# Nanobody design against a Hexamitidae translation initiation inhibitor

The target was a translation initiation inhibitor from Hexamitidae, possibly a single domain of the full protein. The site addressed by the nanobody comprised a short stretch of strand and several surrounding loops.

Target sequence: MPTPTFLVCPDVVKFENVGQIAVVNGMVYLGGSVGIDKSGTLHKTLEEQTRQTFDNIRKCLEYANSGLDCIVSLNIFLSTSLSDSEEARFNELYREVFCTPATRPCRCCVRAQLQEGLLVEVVNVVAAQK

Starting nanobody sequence: QVQLQESGGGLVQAGGSLRLSCTYSGQNVIPVVVGWFRQAPGKERETVATINYLTRSTQYADAVKGRFTISRDNAKDTVYLEMNSLKPEDTAVYYCASPKLGGGSLDYSNWGQGTQVTVSS

This is the structural model for those sequences.
Amino acid sequence: MPTPTFLVCPDVVKFENVGQIAVVNGMVYLGGSVGIDKSGTLHKTLEEQTRQTFDNIRKCLEYANSGLDCIVSLNIFLSTSLSDSEEARFNELYREVFCTPATRPCRCCVRAQLQEGLLVEVVNVVAAQK
Amino acid sequence: QVQLQESGGGLVQAGGSLRLSCTYSGQNVIPVVVGWFRQAPGKERETVATINYLTRSTQYADAVKGRFTISRDNAKDTVYLEMNSLKPEDTAVYYCASPKLGGGSLDYSNWGQGTQVTVSS
């Protein structure tokens, strides 16, 4: 029975209670990703948090021999505080990250009350290893 | 990059109060963790209090519990250290700092200049 290998990317924030990267059977599983950079700062705007969140995901996936183009599925939590226009802006940024419509990951997106200051959290990222 | 600047230090008599301010600036950001530290002459720098923006948790050194309060005002981009019932042993240079969080370790590498607090008997 295969046992997962857990990794920690030195260039991405790591939270005490959260496994950051797990690899098993050629698949990569990420812990929740948020817009906090490795220097310990949170950007105040949705746009900057979104870009930082996907940069963190990219770095974790690359550290595990994967990439954004290898993502099978993910879930998105958007803060209940966002307006409809802010959600629309998030989706524009999302389409920039996943710019090929035919290969966009399986996705579920919901509103949630996140920890204070967080506007977006991407969870349950699953990707194939290259 | 977040830059930190302390203010509010000075001379105060024992039993008095001071409020220190740590203002952070740079690129419209919030440091997730901020700590207050102090260093008396001939002693090693020690942690006084920490605050985590996301969890709202605070931690205090035993020597200051019940006398000092750390708080944050995000509208002013400032972390405060309210110091009450000051004692001569609280005399030190006080620093605010924020840690890097990459890889999960707390690495306090981003420091302010420091502000002198002197408590006379």
């Amino acid at each position: 029975m295969p046992t997962p290998t857990f990794l920690v990317c030195p260039d991405v924030v790591k939270f005490e209670n959260v496994g950051q990267i797990a690899v098993v059977n050629g698949m990569v599983y990420l812990g929740g990703s948020v817009g906090i950079d490795k220097s310990g700062t949170l950007h105040k705007t949705l746009e900057e948090q979104t870009r930082q969140t996907f940069d963190n995901i990219r770095k974790c996936l690359e550290y595990a021999n994967s990439g954004l183009d290898c993502i099978v599925s993910l879930n998105i939590f958007l803060s209940t505080s966002l307006s409809d226009s802010e959600e629309a802006r998030f989706n524009e940024l999302y389409r920039e990250v996943f710019c090929t419509p035919a290969t966009r990951p399986c996705r579920c997106c919901v509103r949630a009350q996140l920890q204070e200051g967080l506007l977006v959290e991407v969870v349950n990222v699953v990707a194939a290893q290259k | 990059q977040v830059q930190l600047q302390e203010s509010g230090g000075g001379l105060v008599q024992a039993g008095g109060s001071l409020r220190l301010s740590c203002t952070y600036s740079g690129q419209n950001v919030i440091p997730v963790v901020v700590g207050w530290f102090r260093q008396a002459p001939g002693k090693e720098r020690e942690t006084v209090a920490t605050i985590n923006y996301l969890t709202r948790s605070t931690q205090y050194a035993d020597a200051v519990k019940g006398r000092f309060t750390i708080s944050r005002d995000n509208a002013k981009d400032t972390v405060y250290l309210e110091m009450n019932s000051l004692k001569p042993e609280d005399t030190a240079v006080y620093y605010c700092a924020s840690p890097k969080l990459g890889g999960g370790s707390l690495d306090y590498s981003n420091w302010g200049q420091g502000t002198q607090v002197t408590v006379s008997s």

Structures and outcomes alike were computed rather than measured, with each mutation judged by how a structure prediction rated the interface. Residues are numbered sequentially along each chain, without an antibody numbering scheme.

In the starting model, the binder's CDR1 ran along target strand G40 to H43, CDR2 lay near target I36 and E116 to L118, and CDR3 met the target loops around V13 and K38. Each mutant was made from and compared with the baseline, the best design up to that point.

## The hydrophobic contacts of the three CDRs

L101Y, in CDR3, was predicted to be severely damaging. The leucine had rested against target V13 and G40 while its backbone hydrogen-bonded to target K14 and K38. With tyrosine, the binder could not be placed reliably, suggesting that the ring was too bulky to sit between those loops.

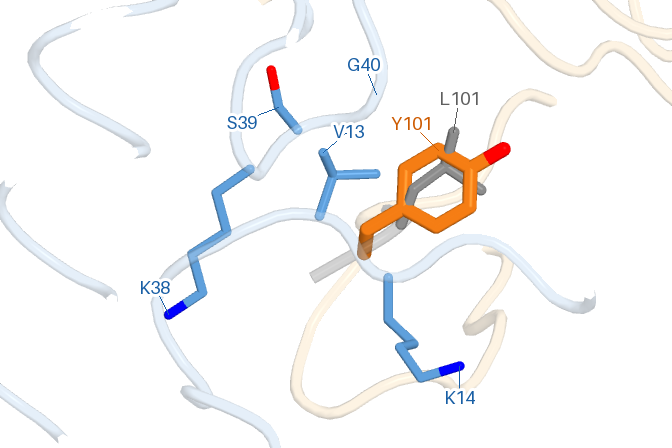
L101Y is shown with the old side chain in gray, the new one in orange, and target V13, K14, K38, S39 and G40 in blue. Here and below, any dashes link polar atoms that lie close in one sampled model; only those that persist from model to model count as bonds in the text.

V29P+R56S, spanning CDR1 and CDR2, was also strongly damaging in the prediction. Binder V29 had contacted target T41 and H43, and binder R56 had formed a salt bridge with target E116. No dependable pose emerged. Proline may have distorted CDR1 beside the target strand, although its effect could not be separated from the loss of the arginine.

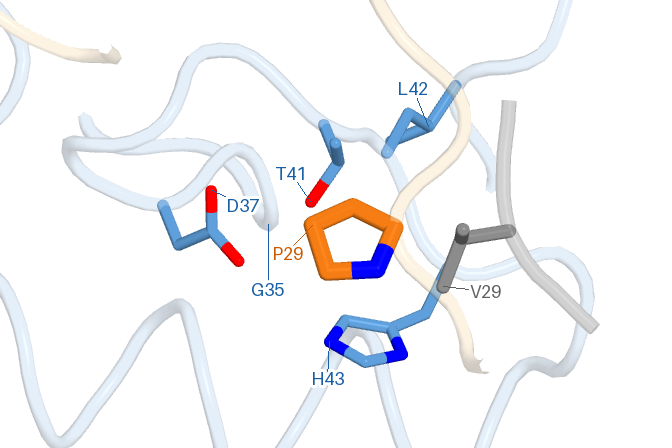
V29P is laid onto the earlier design's pose, near target T41, L42 and H43.

The prediction for L54I+L101I, in CDR2 and CDR3, was damaging. Binder L54 had lain against target I36 and L118, and binder L101 against target V13 and G40, whereas the mutant's placement was uncertain. Isoleucine matches leucine in size but branches nearer the backbone, so shape probably mattered at one or both positions.

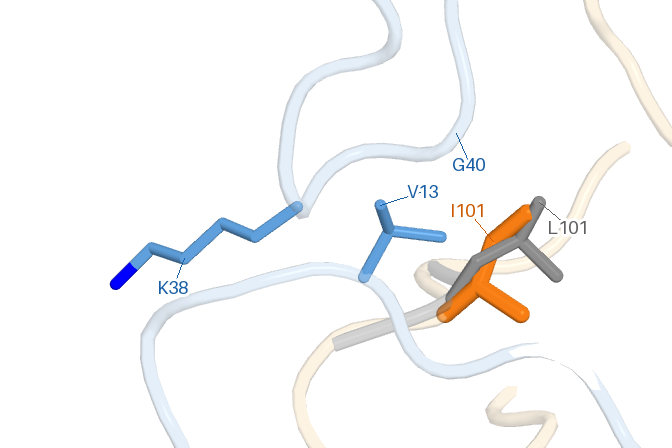
L101I appears beside target V13, K38 and G40.

Y53W, in CDR2, was predicted to be advantageous and entered the baseline. Tryptophan kept the tyrosine's contacts with target E116 and G117 and also reached target L42 and Q115. Nearby, binder L54 exchanged target I36 for F15, and binder R56 lost its salt bridge to target E116. The broader ring presumably covered enough surface to outweigh that loss.

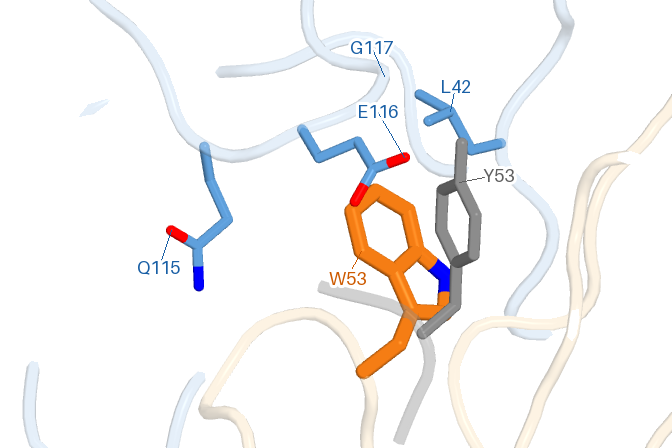
Y53W is drawn with target L42, Q115, E116 and G117.

In CDR1, V29I was predicted to be damaging. Both side chains lay against target T41 and H43, so the contacts did not explain the result.

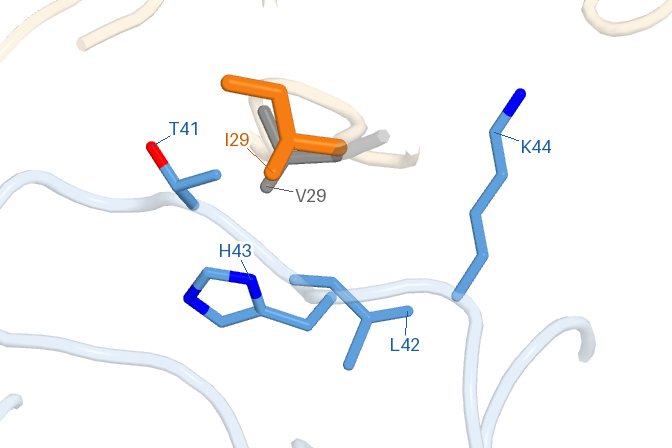
V29I is shown alongside target T41, L42, H43 and K44.

## CDR3 and CDR2 at the target loops

The CDR3 mutation P99L came out as highly damaging in the model. Proline had only grazed target S39 and G40, yet leucine left the complex without a trustworthy pose. Because proline restricts the backbone, its role may have been to shape the loop.

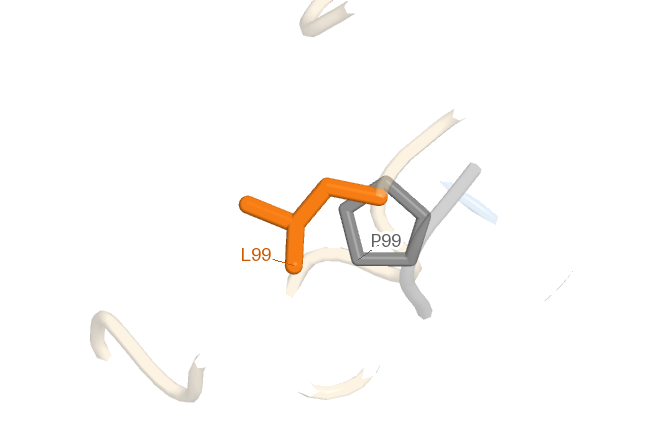
P99L is shown with no target residue close enough to be drawn.

Further along CDR3, G104M was predicted to be severely damaging too. Glycine had made only marginal contact with target K14, and the methionine mutant had no well-defined placement. The loop may have needed glycine's small size or unusual backbone freedom.

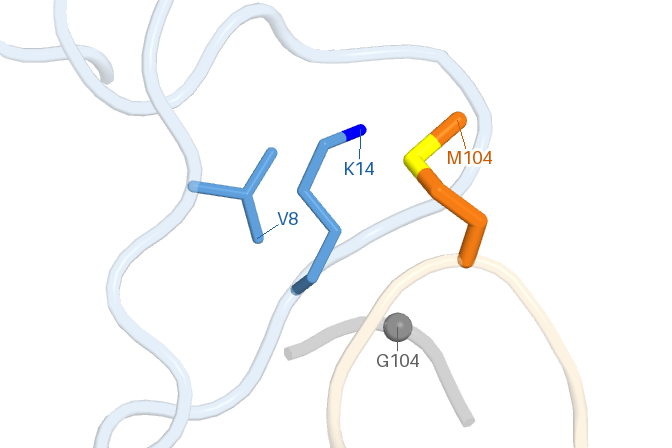
G104M appears with target V8 and K14.

T55R+K100L, in CDR2 and CDR3, was advantageous by prediction, and both mutations joined Y53W in the baseline. Binder T55 had lacked a consistent partner, while arginine brushed target F15, E16 and N17. Binder K100 had skimmed target K38 and S39, while leucine settled against S39. Binder V32 lost its packing against target G40. Adding positive charge near target E16 and removing it near target K38 could each have helped, but neither mutation was tested alone.

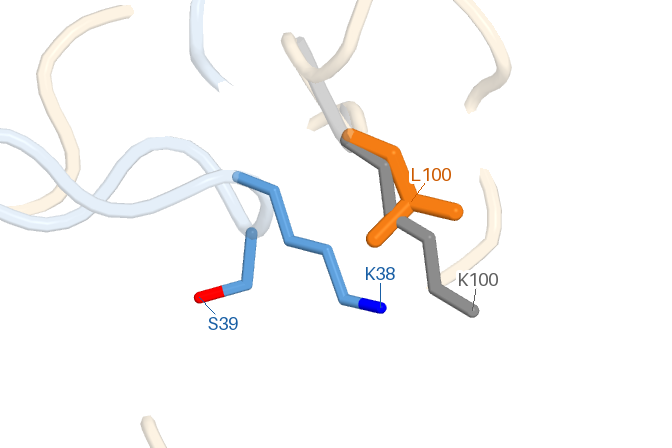
K100L is drawn beside target K38 and S39.

R55S+G102R, in the same two loops, was predicted to be very damaging. Serine had no stable contact in place of the arginine's light ones. Binder G102 had shared a backbone hydrogen bond with target K38, whereas R102 merely grazed target P10. Backbone bonds from binder L101 to target K14 and from binder G103 to target P10 also disappeared, although binder V32 regained its packing against target G40. This pattern suggested a displaced CDR3, with the contribution of R55S unresolved.

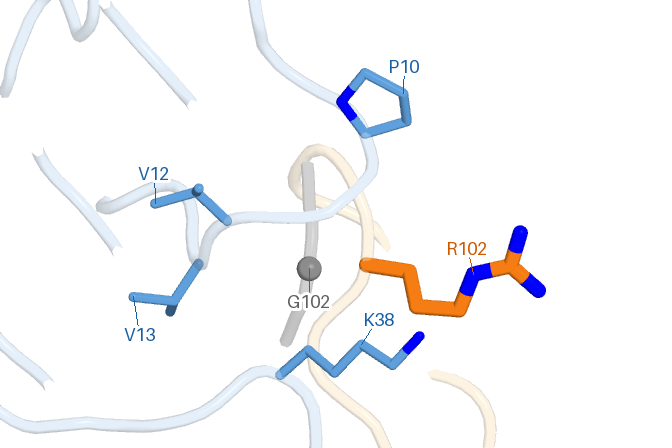
G102R is shown among target P10, V12, V13 and K38.

## CDR1 and CDR3 around target K38 to H43

For P31I+L100M, in CDR1 and CDR3, the predicted effect was strongly advantageous, and both mutations were carried forward. Binder P31 had lightly touched target G40 and T41, and isoleucine brushed only G40. Methionine kept the leucine's contact with target S39 and extended to target K38. Elsewhere, binder I30 and V32 gained packing against target L42 and G40 respectively, while binder L54 lost target L118. Flexible methionine may have suited the aliphatic part of the target lysine, and removing proline may have let CDR1 settle onto the strand. The credit could not be divided between them.

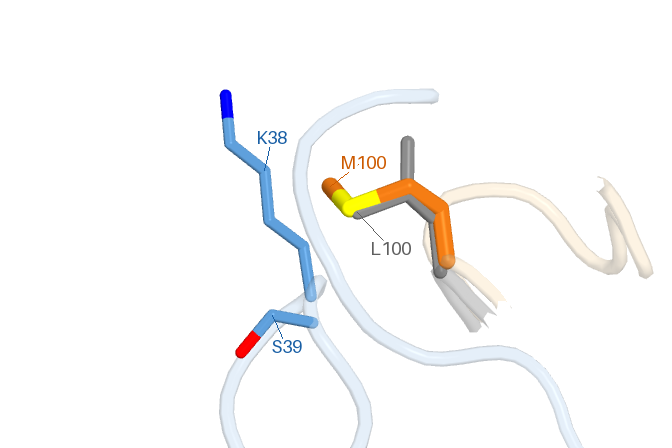
L100M appears next to target K38 and S39.

G102Q, in CDR3, was predicted to be damaging. Glutamine leaned on target K38 but gave up the glycine's backbone hydrogen bond to it. Binder G103 also lost its backbone bond to target V12, and binder W53 its packing against target E116. As with arginine earlier, a side chain here seemed to hinder the close approach of the two backbones.

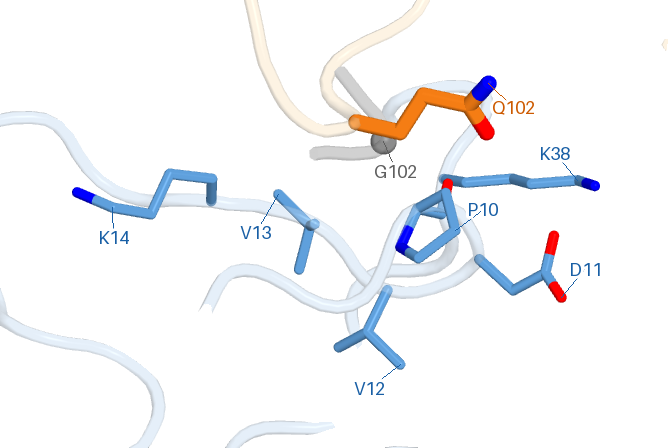
G102Q is drawn with target P10 through K14 and K38.

A heavily damaging outcome was predicted for M100R+G103T, both in CDR3. Arginine only skimmed target K38 and S39, where methionine had packed. Threonine traded the glycine's backbone bonds to target P10 and V12 for a faint contact with target K14, and the bond between binder G102 and target K38 vanished. Charge repulsion from the target lysine, crowding by the branched threonine, or both could have been responsible.

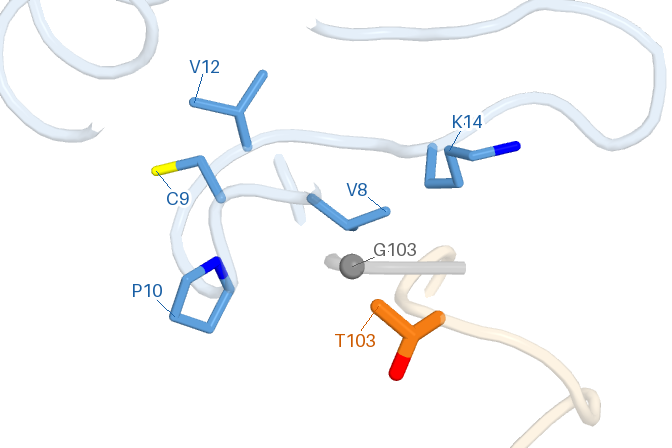
G103T is shown near target V8, C9, P10, V12 and K14.

P99H, in CDR3, was predicted to be severely damaging. Histidine grazed target S39 and G40 just as proline had, so the contacts offered no explanation. Taken with P99L, the result pointed to a role for proline in holding the loop's shape.

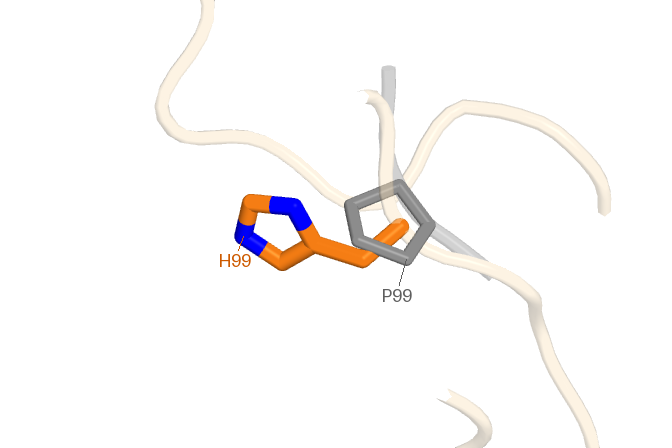
P99H appears without target residues, none being near enough to draw.

Across CDR1 and CDR3, V29A+G102P was strongly damaging in the model. Binder V29 had rested on target T41 and H43, and binder G102 had bonded to the backbone of target K38, but the mutant could not be positioned with confidence. Alanine offers less packing surface, while proline stiffens the backbone and lacks an amide hydrogen, so either might have contributed.

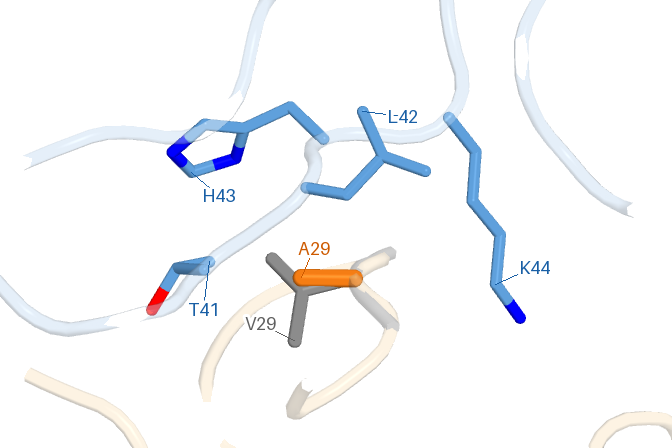
V29A is drawn alongside target T41, L42, H43 and K44.

The CDR3 pair P99K+G104R was predicted to be highly damaging. Lysine lost the proline's light contact with target S39 and G40. Where glycine had only brushed target K14, arginine lay against target F15, hydrogen-bonded to target Q115 and formed a salt bridge with target E121. Binder G103, however, lost its backbone bond to target V12. The new side-chain interactions apparently could not offset a disturbed loop, and replacing the proline might alone have accounted for the damage.

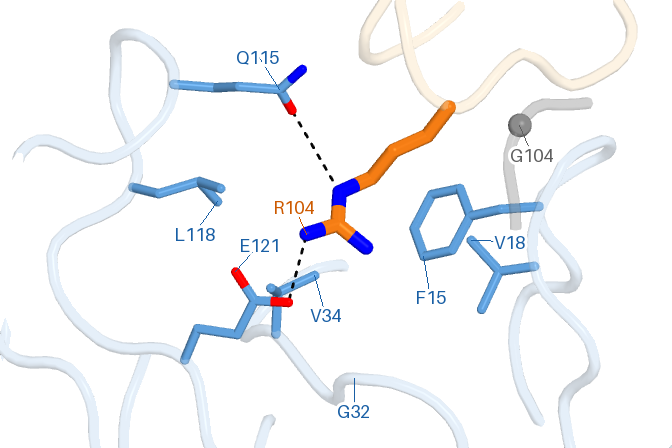
G104R is shown with the old binder laid onto the new pose, near target F15, Q115, L118 and E121.

## The interface as a whole

The best design carried P31I+Y53W+T55R+K100M. Together these mutations were predicted to be strongly advantageous over the start, and the modelled interface was confident.

Final nanobody sequence: QVQLQESGGGLVQAGGSLRLSCTYSGQNVIIVVVGWFRQAPGKERETVATINWLRRSTQYADAVKGRFTISRDNAKDTVYLEMNSLKPEDTAVYYCASPMLGGGSLDYSNWGQGTQVTVSS

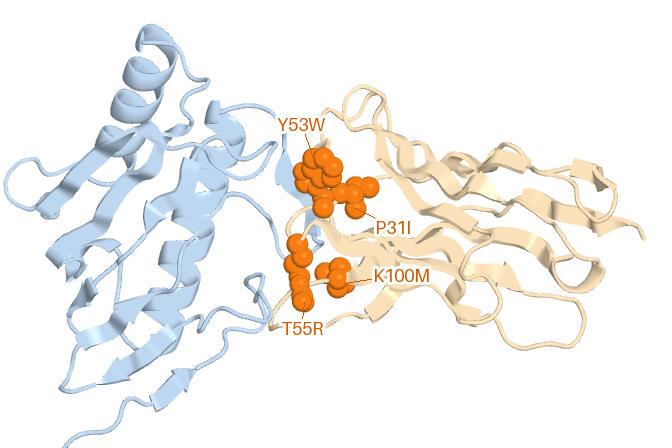
The whole final complex is shown with the target in pale blue, the binder in pale orange, and side chains that differ from the start as orange spheres.

The predictions favored a binder that preserved backbone hydrogen bonding along CDR1 and CDR3. In CDR1, binder N28, I30 and V32 paired with target K44, L42 and G40 respectively. In CDR3, binder L101 bonded to target K14 and K38, binder G102 to target K38, and binder G103 to target P10 and V12. From the framework, binder V2 contacted target T41 and binder D77 formed a salt bridge with target K44, although neither was varied.

Among binder side chains, the predictions preferred valine at 29, leucine at 101 and a large aromatic at 53, where tryptophan finally lay against target E116 and hydrogen-bonded to its backbone. Support for the other choices came only from paired mutations: isoleucine at 31, leucine at 54 against target F15, I36 and Q115, arginine at 55 in a salt bridge with target E16, and flexible, uncharged methionine at 100 over target K38 and S39.

The predictions argued against replacing binder P99, adding side chains to binder G102 through G104, or reshaping binder V29 and L101. They favored adding contact around the backbone pairing while leaving the pairing itself intact.